Target, a YubB ferredoxin-like domain-containing protein from Gammaproteobacteria: MDQESIVYGCIKDISPSALESERIRVNREAMLSLPHADEWPFLSQEMFSIPGVSAPFFNYQTEVMHFGASYKAVEYEWDQWIAQFESLLSKMYWVSATVHLETELSGTHTFTWEANGSFHKPGSGNMRVRCEWSHEGSLGI

Starting design, a 65-residue minibinder: RRRRFRLVFDFDLDSSSSSSSLSSSELTEILRELMDAIIPVLESGSDDSDDKLEEIVERFQARFN

Folding the sequences together gives this model.
């Protein structure tokens, strides 16, 4: 039986006052630059809710770009996955982002990015990240 | 009861200084080190895997505190 890894989360931004804003256009273009799923990339367009393409309707105060995918043992290349995700974030407007990695054998990883100011601007790179790993071991006392 | 293992660490990936221009590569390197340490222990299925995991956790926690 092959090991499965499940990755999911969201990228959050300030909800714009207009349906077509620079924030939405820039974020949409960043996500549309990703390859399609049939190329078996770490990040594909199909895994994201893309503003103006596959995103849900009106968001109240927070623009939410959720995503999810399953992989064959992505934890063995997790550093590369995270590097590609950070590359995507560097091109976008956002306030925070969260990624969860659930694995069969190596525990659960949670990553949270926060902008250091009010929000991250494309190209600024001014952010902090919190990394959490957890795992339930064998039966004990 | 199962033993529970947890690691938490934080990075400031500020690119406004020369030391911060290395923060992204530092994050990815630490993630590689962490995964290289924990995966073989968990894959082995050995009786002492929990003890080995505790040693790994202590090592990484000391590095970031």
């Amino acid at each position: 039986m092959d090991q499965e890894s499940i990755v999911y989360g969201c990228i959050k931004d300030i909800s714009p006052s207009a349906l077509e804003s620079e924030r939405i256009r820039v974020n949409r273009e960043a996500m549309l630059s990703l390859p399609h799923a049939d190329e078996w990339p770490f990040l594909s367009q199909e895994m994201f809710s893309i503003p103006g393409v596959s995103a849900p309707f009106f968001n109240y105060q927070t623009e939410v770009m959720h995503f999810g995918a399953s992989y064959k043992a992505v934890e063995y290349e997790w550093d590369q996955w995270i590097a590609q995700f950070e590359s995507l974030l560097s091109k976008m407007y956002w306030v925070s982002a969260t990624v969860h990695l659930e694995t069969e054998l190596s525990g659960t990883h949670t990553f949270t990015w926060e902008a250091n100011g009010s929000f991250h601007k494309p190209g600024s790179g001014n952010m902090r990240v919190r990394c959490e790993w957890s795992h339930e071991g064998s039966l004990g006392i | 009861r199962r033993r529970r293992f947890r690691l938490v660490f934080d990075f400031d990936l500020d690119s406004s200084s020369s030391s911060s221009s290395l923060s992204s590569s530092e994050l990815t390197e630490i993630l590689r080190e962490l995964m290289d340490a924990i995966i073989p222990v968990l894959e082995s299925g050995s009786d002492d895997s929990d003890d080995k995991l505790e040693e790994i956790v202590e090592r990484f926690q000391a590095r970031f505190n």

The binder's first strand pairs, backbone to backbone, with the target strand running from Met127 to Gly137. Its first helix lies over the adjoining surface, which includes target Phe111 and Trp133 and the helical stretch from Glu75 to Ala83. All structures and binding effects described here are computed, not measured. Each mutant is compared with the parent sequence, the best design up to that point, and every change is in the binder.

## Mutant 1: L7Y, D10E, L42M

Binder Leu7 lies against target Trp133, Asp10 forms a salt bridge with target Arg130, and Leu42 touches target Leu105, Ser106 and His135. The combined L7Y, D10E and L42M changes compromise predicted affinity. The mutant cannot be placed reliably on the target, so no contact explains the loss. The parent sequence stays.

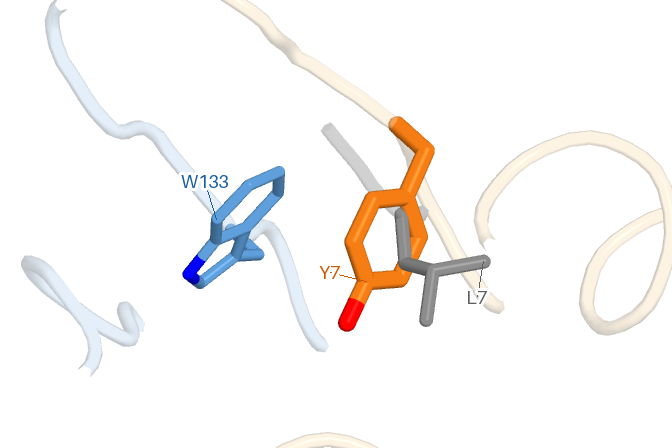
L7Y beside target Trp133, with the old side chain gray, the new one orange and the target blue. Here and below, any dashes link polar atoms that lie close in one sampled model; the description keeps to bonds found in a majority of the models.

## Mutant 2: V8Y

Binder Val8 rests against target Arg130 and Glu132. The predicted consequence of V8Y is weakened binding, and the change is dropped. Tyrosine retains only Glu132, and binder Asp10 loses its salt bridge to target Arg130, suggesting that the ring crowds the arginine out of position.

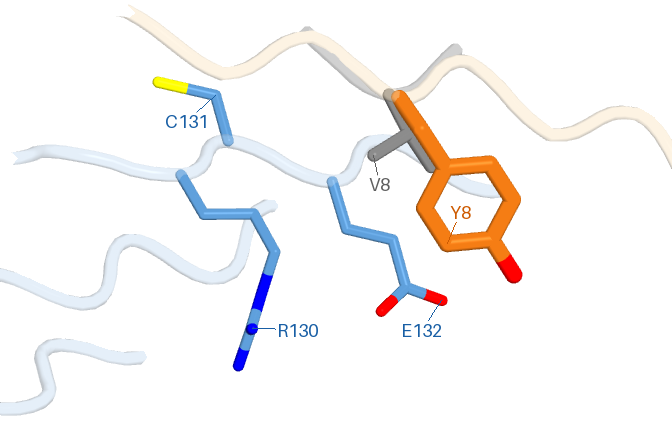
V8Y with target Arg130, Cys131 and Glu132.

## Mutant 3: M35F

Met35, in the binder's first helix, contacts target Glu75 and His109. On the modelled evidence, M35F is a gain for binding, and it enters the parent sequence. Phenylalanine keeps these neighbours and reaches target Trp78 and Leu101, probably filling a hydrophobic recess more fully. Several contacts shift elsewhere, including a new salt bridge from binder Asp12 to target Arg128.

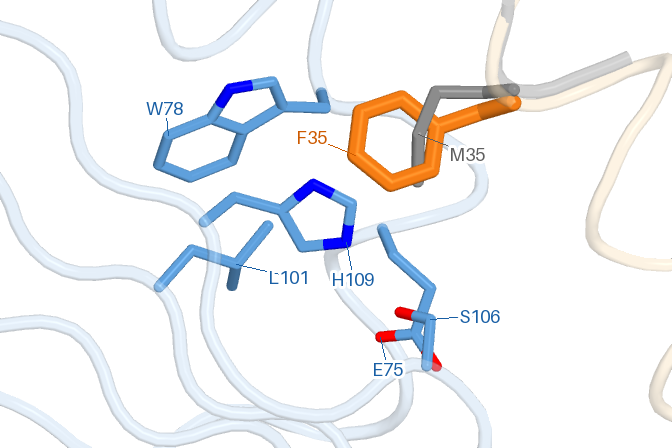
M35F among target Glu75, Trp78, Leu101 and His109.

## Mutant 4: L34F

Neighbouring binder Leu34 has no consistent contact with the target. The model suggests that L34F leaves affinity about where it was. The ring reaches target Trp133, but that contact apparently adds little in this background, and the parent sequence keeps leucine.

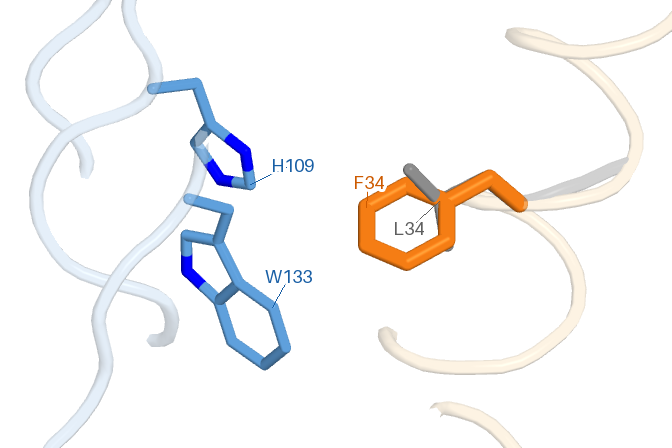
L34F near target His109 and Trp133.

## Mutant 5: R2Y, R6W, E43F

Binder Arg2 and Arg6 form salt bridges with target Glu136 and Glu132, respectively, while binder Glu43 hydrogen-bonds to target Tyr76. Together, R2Y, R6W and E43F severely compromise predicted affinity and are discarded. No dependable bound arrangement emerges. Replacing complementary polar groups with bulky rings is a plausible cause, though no single change can be blamed.

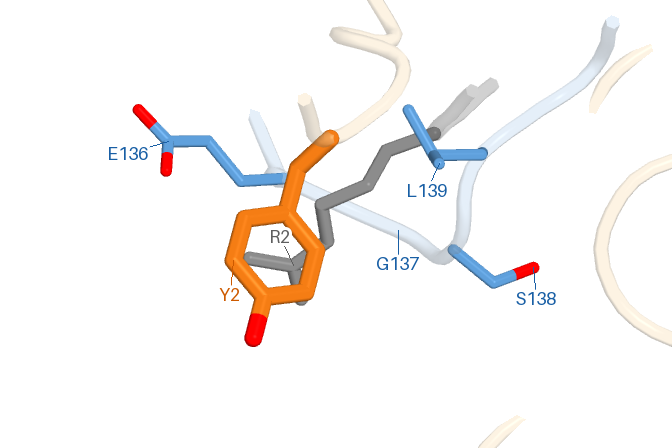
R2Y with target Glu136, Gly137, Ser138 and Leu139.

## Mutant 6: I39L

Ile39, in the binder's first helix, sits against target Glu75 and Tyr76. The computed consequence of I39L is strengthened binding, and the change is kept. Leucine touches the same residues, while binder Glu43 settles against target Tyr76 and binder Asp50 gains a hydrogen bond to the backbone of target Ser138. Leucine generally suits helices better than β-branched isoleucine and may let this one seat more comfortably.

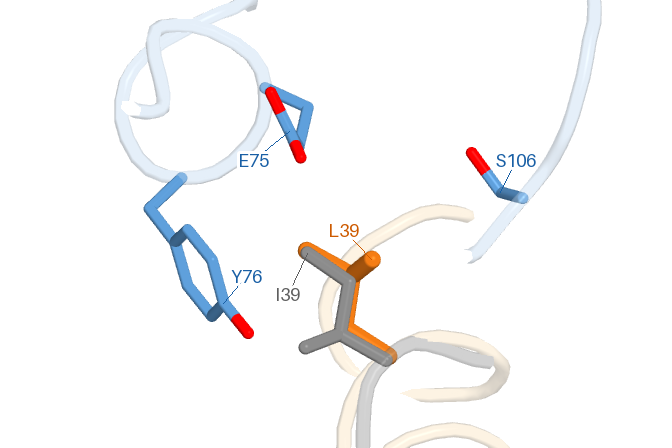
I39L with target Glu75, Tyr76 and Ser106.

## Mutant 7: R1Q, R4H, L27F

Binder Arg1 only grazes the target's C-terminus, Arg4 forms a salt bridge with target Glu136, and Leu27, in the first helix, contacts target Ile82 and Val129. As modelled, the combination of R1Q, R4H and L27F is a gain for binding, and all three are carried forward.

Binder Phe27 extends to target Glu86 and Cys131, Gln1 remains peripheral, and His4 touches target Glu136 without a salt bridge. Fuller packing between the target's helix and strand is a likely contributor, but L27F is not tested alone.

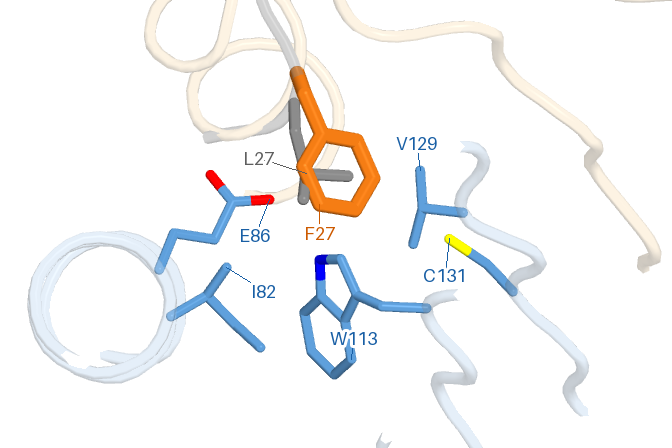
L27F among target Ile82, Glu86, Trp113, Val129 and Cys131.

## Mutant 8: F9L, S15E, L34F

Binder Phe9 pairs with and leans against target Cys131, Ser15 in the following loop makes a backbone hydrogen bond to target Gly125, and Leu34 has no stable partner. The model suggests that F9L, S15E and L34F leave affinity higher than before, and this mutant becomes the parent sequence.

Binder Leu9 retains only the backbone bond, Glu15 adds packing against target Gly125, and binder Phe34 and Val57 now meet target Trp133. Since L34F alone was neutral earlier, the gain may come from the other changes or from cooperation, perhaps with the smaller Leu9 making room for Phe34.

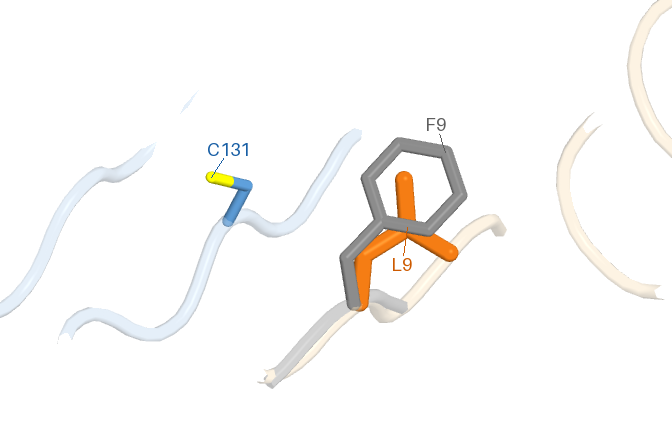
F9L beside target Cys131.

## Mutant 9: F5A, R32Y, V57I

Binder Phe5 covers target His135 and Gly137, Arg32 forms a salt bridge with target Asp79, and Val57, in the second helix, touches target Trp133. The F5A, R32Y and V57I changes compromise predicted affinity and are not kept. Binder Ala5 preserves only backbone pairing, Arg2 loses its hold on target Gly137 and Leu139, and Tyr32 lacks the salt bridge. Binder Ile57 keeps its contact. Removing the Phe5 ring may loosen this end of the strand, although its effect is not isolated.

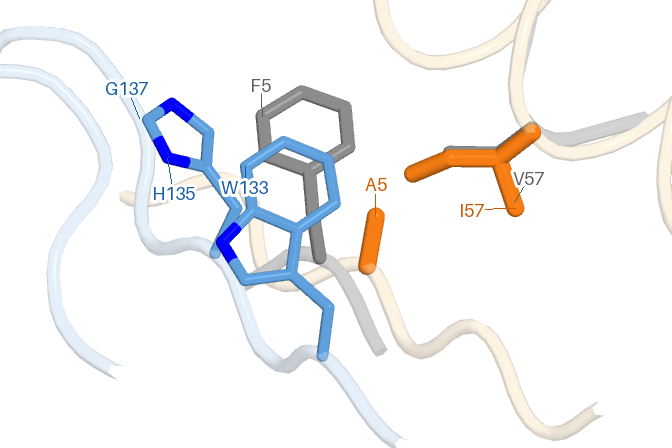
F5A and V57I with target Trp133, His135 and Gly137.

## Mutant 10: T28R

Binder Thr28 faces Asp79, Ile82 and Ala83 on the target helix. The predicted consequence of T28R is preserved binding, and the parent sequence stays. Arginine keeps these contacts and adds a salt bridge to target Glu86, but binder Ser24 loses its hydrogen bond to that glutamate. One interaction may simply replace the other.

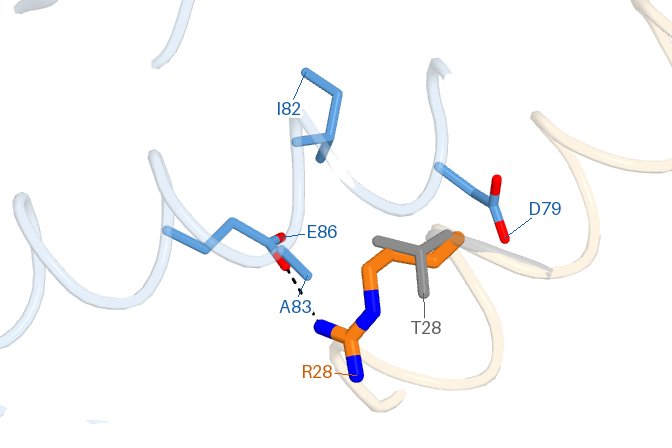
T28R with target Asp79, Ile82, Ala83 and Glu86.

## Mutant 11: L7Y

Leu7, midway along the binder strand, meets target Trp133 through both backbone and side chain. Taken alone, L7Y is a predicted loss for binding and is dropped. Both interactions persist, while binder Arg2 loses its hydrogen bond to the backbone of target Gly137. The local contacts do not explain the result, though a larger, more polar side chain may fit poorly here.

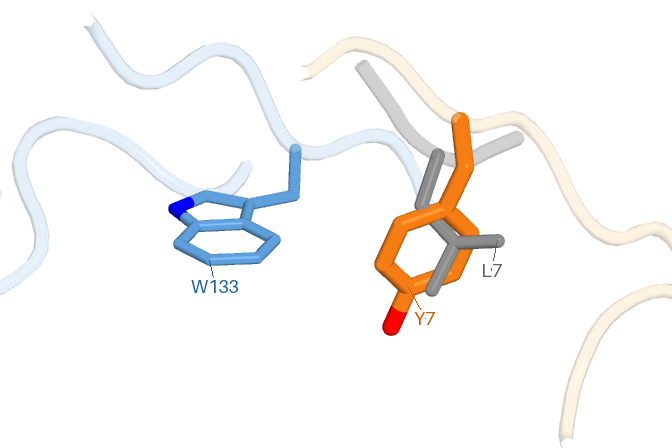
L7Y against target Trp133.

## Mutant 12: S25E

Ser25, early in the binder's first helix, makes no lasting target contact. The model suggests that S25E leaves affinity essentially unchanged, and it is not adopted. Glutamate also finds no partner, probably because it faces solvent. A new hydrogen bond from binder Glu15 to target His120 brings no evident benefit.

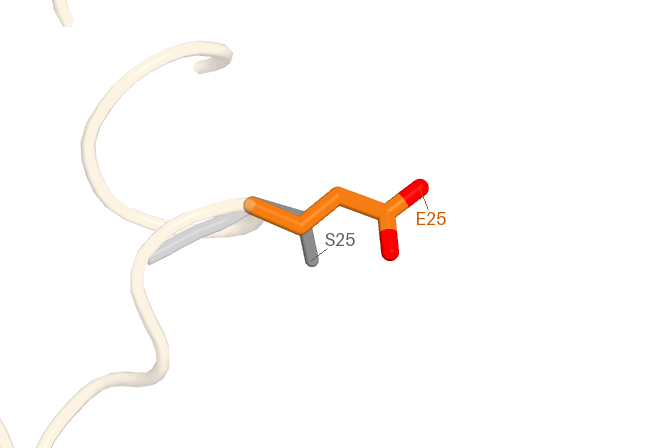
S25E, with no target residue near enough to be drawn.

## Mutant 13: H4N, V8R, I38A

Binder His4 contacts target Ser134 and Glu136, Val8 adjoins target Arg130 and Glu132, and Ile38 reaches from the first helix to target Trp133. The H4N, V8R and I38A changes compromise computed affinity and are rejected. Binder Asn4 merely brushes the target, and Ala38 no longer reaches it steadily. Binder Arg8 forms a salt bridge with target Glu132 but approaches the positive target Arg130. Lost packing and charge repulsion could each contribute.

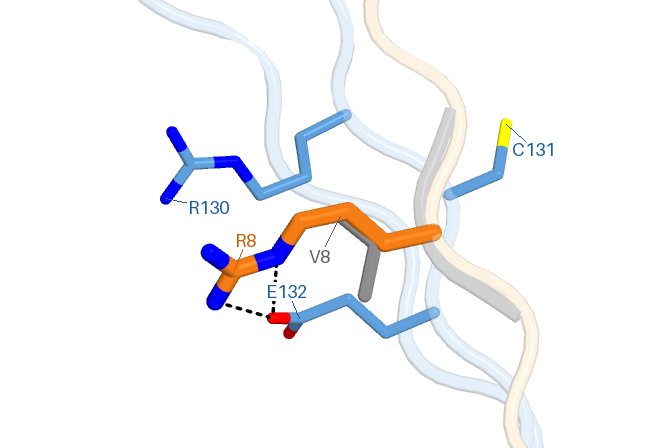
V8R with target Arg130, Cys131 and Glu132.

## Mutant 14: F5N, L13K, S24K

Binder Phe5 lies over target His135 and Gly137, Leu13 nestles against target Met127 and Val129, and Ser24 hydrogen-bonds to target Glu86. By prediction, F5N, L13K and S24K together are a large loss for binding, and the parent sequence stays.

Binder Asn5 keeps only its backbone bond, Lys13 trades contact with target Val129 for a salt bridge to target Glu86, and Lys24 touches that glutamate without a hydrogen bond. Binder Glu15 also loses its backbone bond to target Gly125. The new charge pair seemingly cannot offset lost hydrophobic packing toward both ends of the strand.

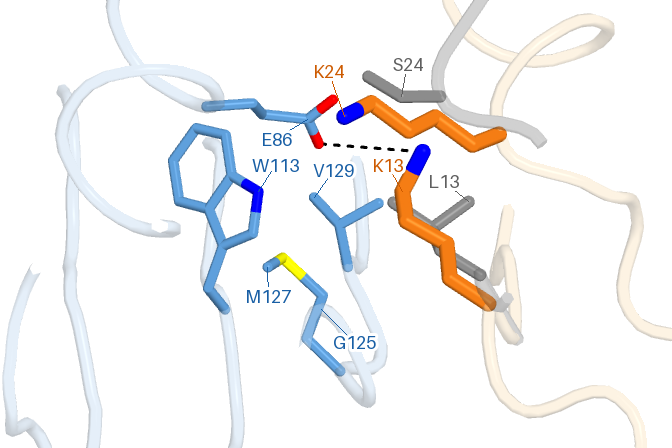
L13K and S24K with target Glu86, Trp113, Gly125, Met127 and Val129.

## Mutant 15: R32K

Arg32, in the binder's first helix, lies along target Asp79 and forms a salt bridge with it. The expected consequence of R32K is preserved binding, so the parent sequence is retained. Lysine keeps the contact without the salt bridge, which suggests that this charge pair contributes little.

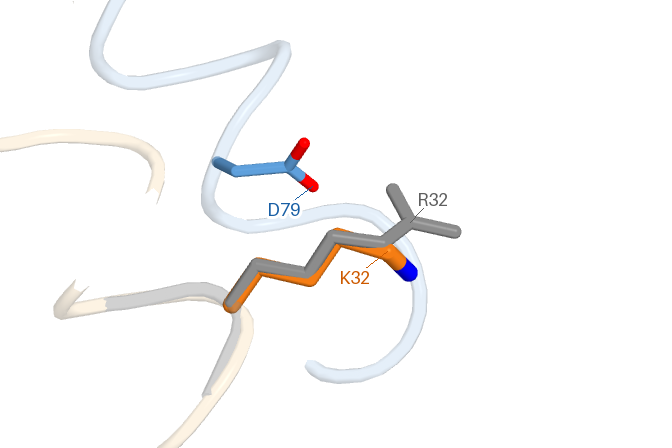
R32K beside target Asp79.

## Mutant 16: L7F, L39Y, L42E

Binder Leu7 contacts target Trp133, Leu39 meets target Glu75 and Tyr76, and Leu42 touches target Leu105 and Ser106. The model suggests that L7F, L39Y and L42E leave affinity far lower than before, and they are discarded.

Binder Phe7 still meets target Trp133, Tyr39 gains hydrogen bonds to target Thr103, Ser106 and His109, and Glu42 bonds to target His135. However, binder Arg2 and Phe5 lose contacts around target Gly137. Crowding and the cost of stripping water from polar groups may outweigh the new bonds, but the changes cannot be separated.

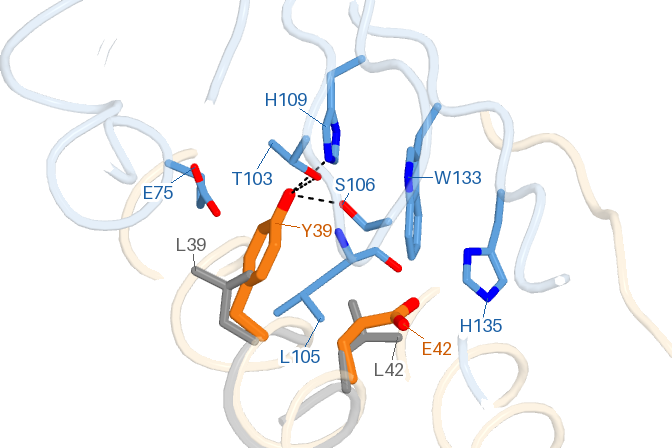
L39Y and L42E among target Glu75, Thr103, Leu105, Ser106, His109 and His135.

## Final design

Mutant 8 is the overall best, with predicted binding far better than that of the starting design. It carries R1Q, R4H, F9L, S15E, L27F, L34F, M35F and I39L.

Final sequence: QRRHFRLVLDFDLDESSSSSSLSSSEFTEILREFFDAILPVLESGSDDSDDKLEEIVERFQARFN

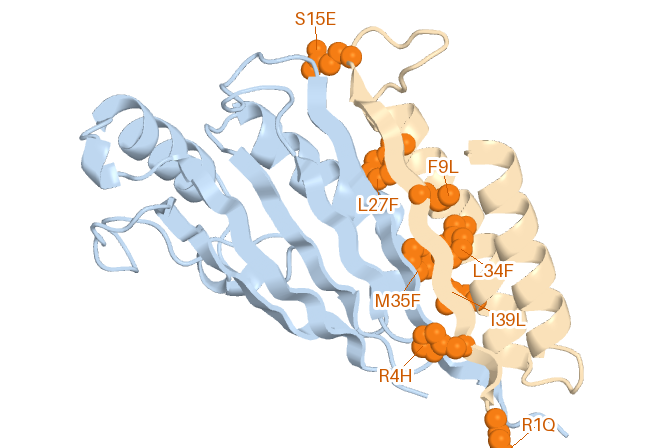
The final complex, with the target pale blue, the binder pale orange and side chains that differ from the start as orange spheres.

## What the target wants from a binder

The predictions favor a binder strand paired along target Met127 to Gly137, with hydrophobic side chains at binder Phe5, Leu7, Phe11 and Leu13. Binder position 8 suits a compact residue that leaves Asp10 paired with target Arg130.

On the binder's first helix, they favor phenylalanine at 35, reaching target Trp78 and Leu101, and leucine at 39, beside target Glu75 and Tyr76. Each is supported by a single change. Binder Phe27, between target Ile82 and Cys131, and nonpolar residues at 34, 38 and 42 are supported only by combined changes. Binder positions 25, 28 and 32 tolerate the charged replacements tried.

The predictions argue against tyrosine at binder positions 7 and 8. They also disfavor combinations that strip hydrophobic bulk from 5 or 38, put charge at 13 or 42, or replace the charged residues at 2, 6 and 43 with aromatics. Added salt bridges and hydrogen bonds do not reliably raise predicted affinity, so well-fitted nonpolar packing beside an intact strand pairing takes priority.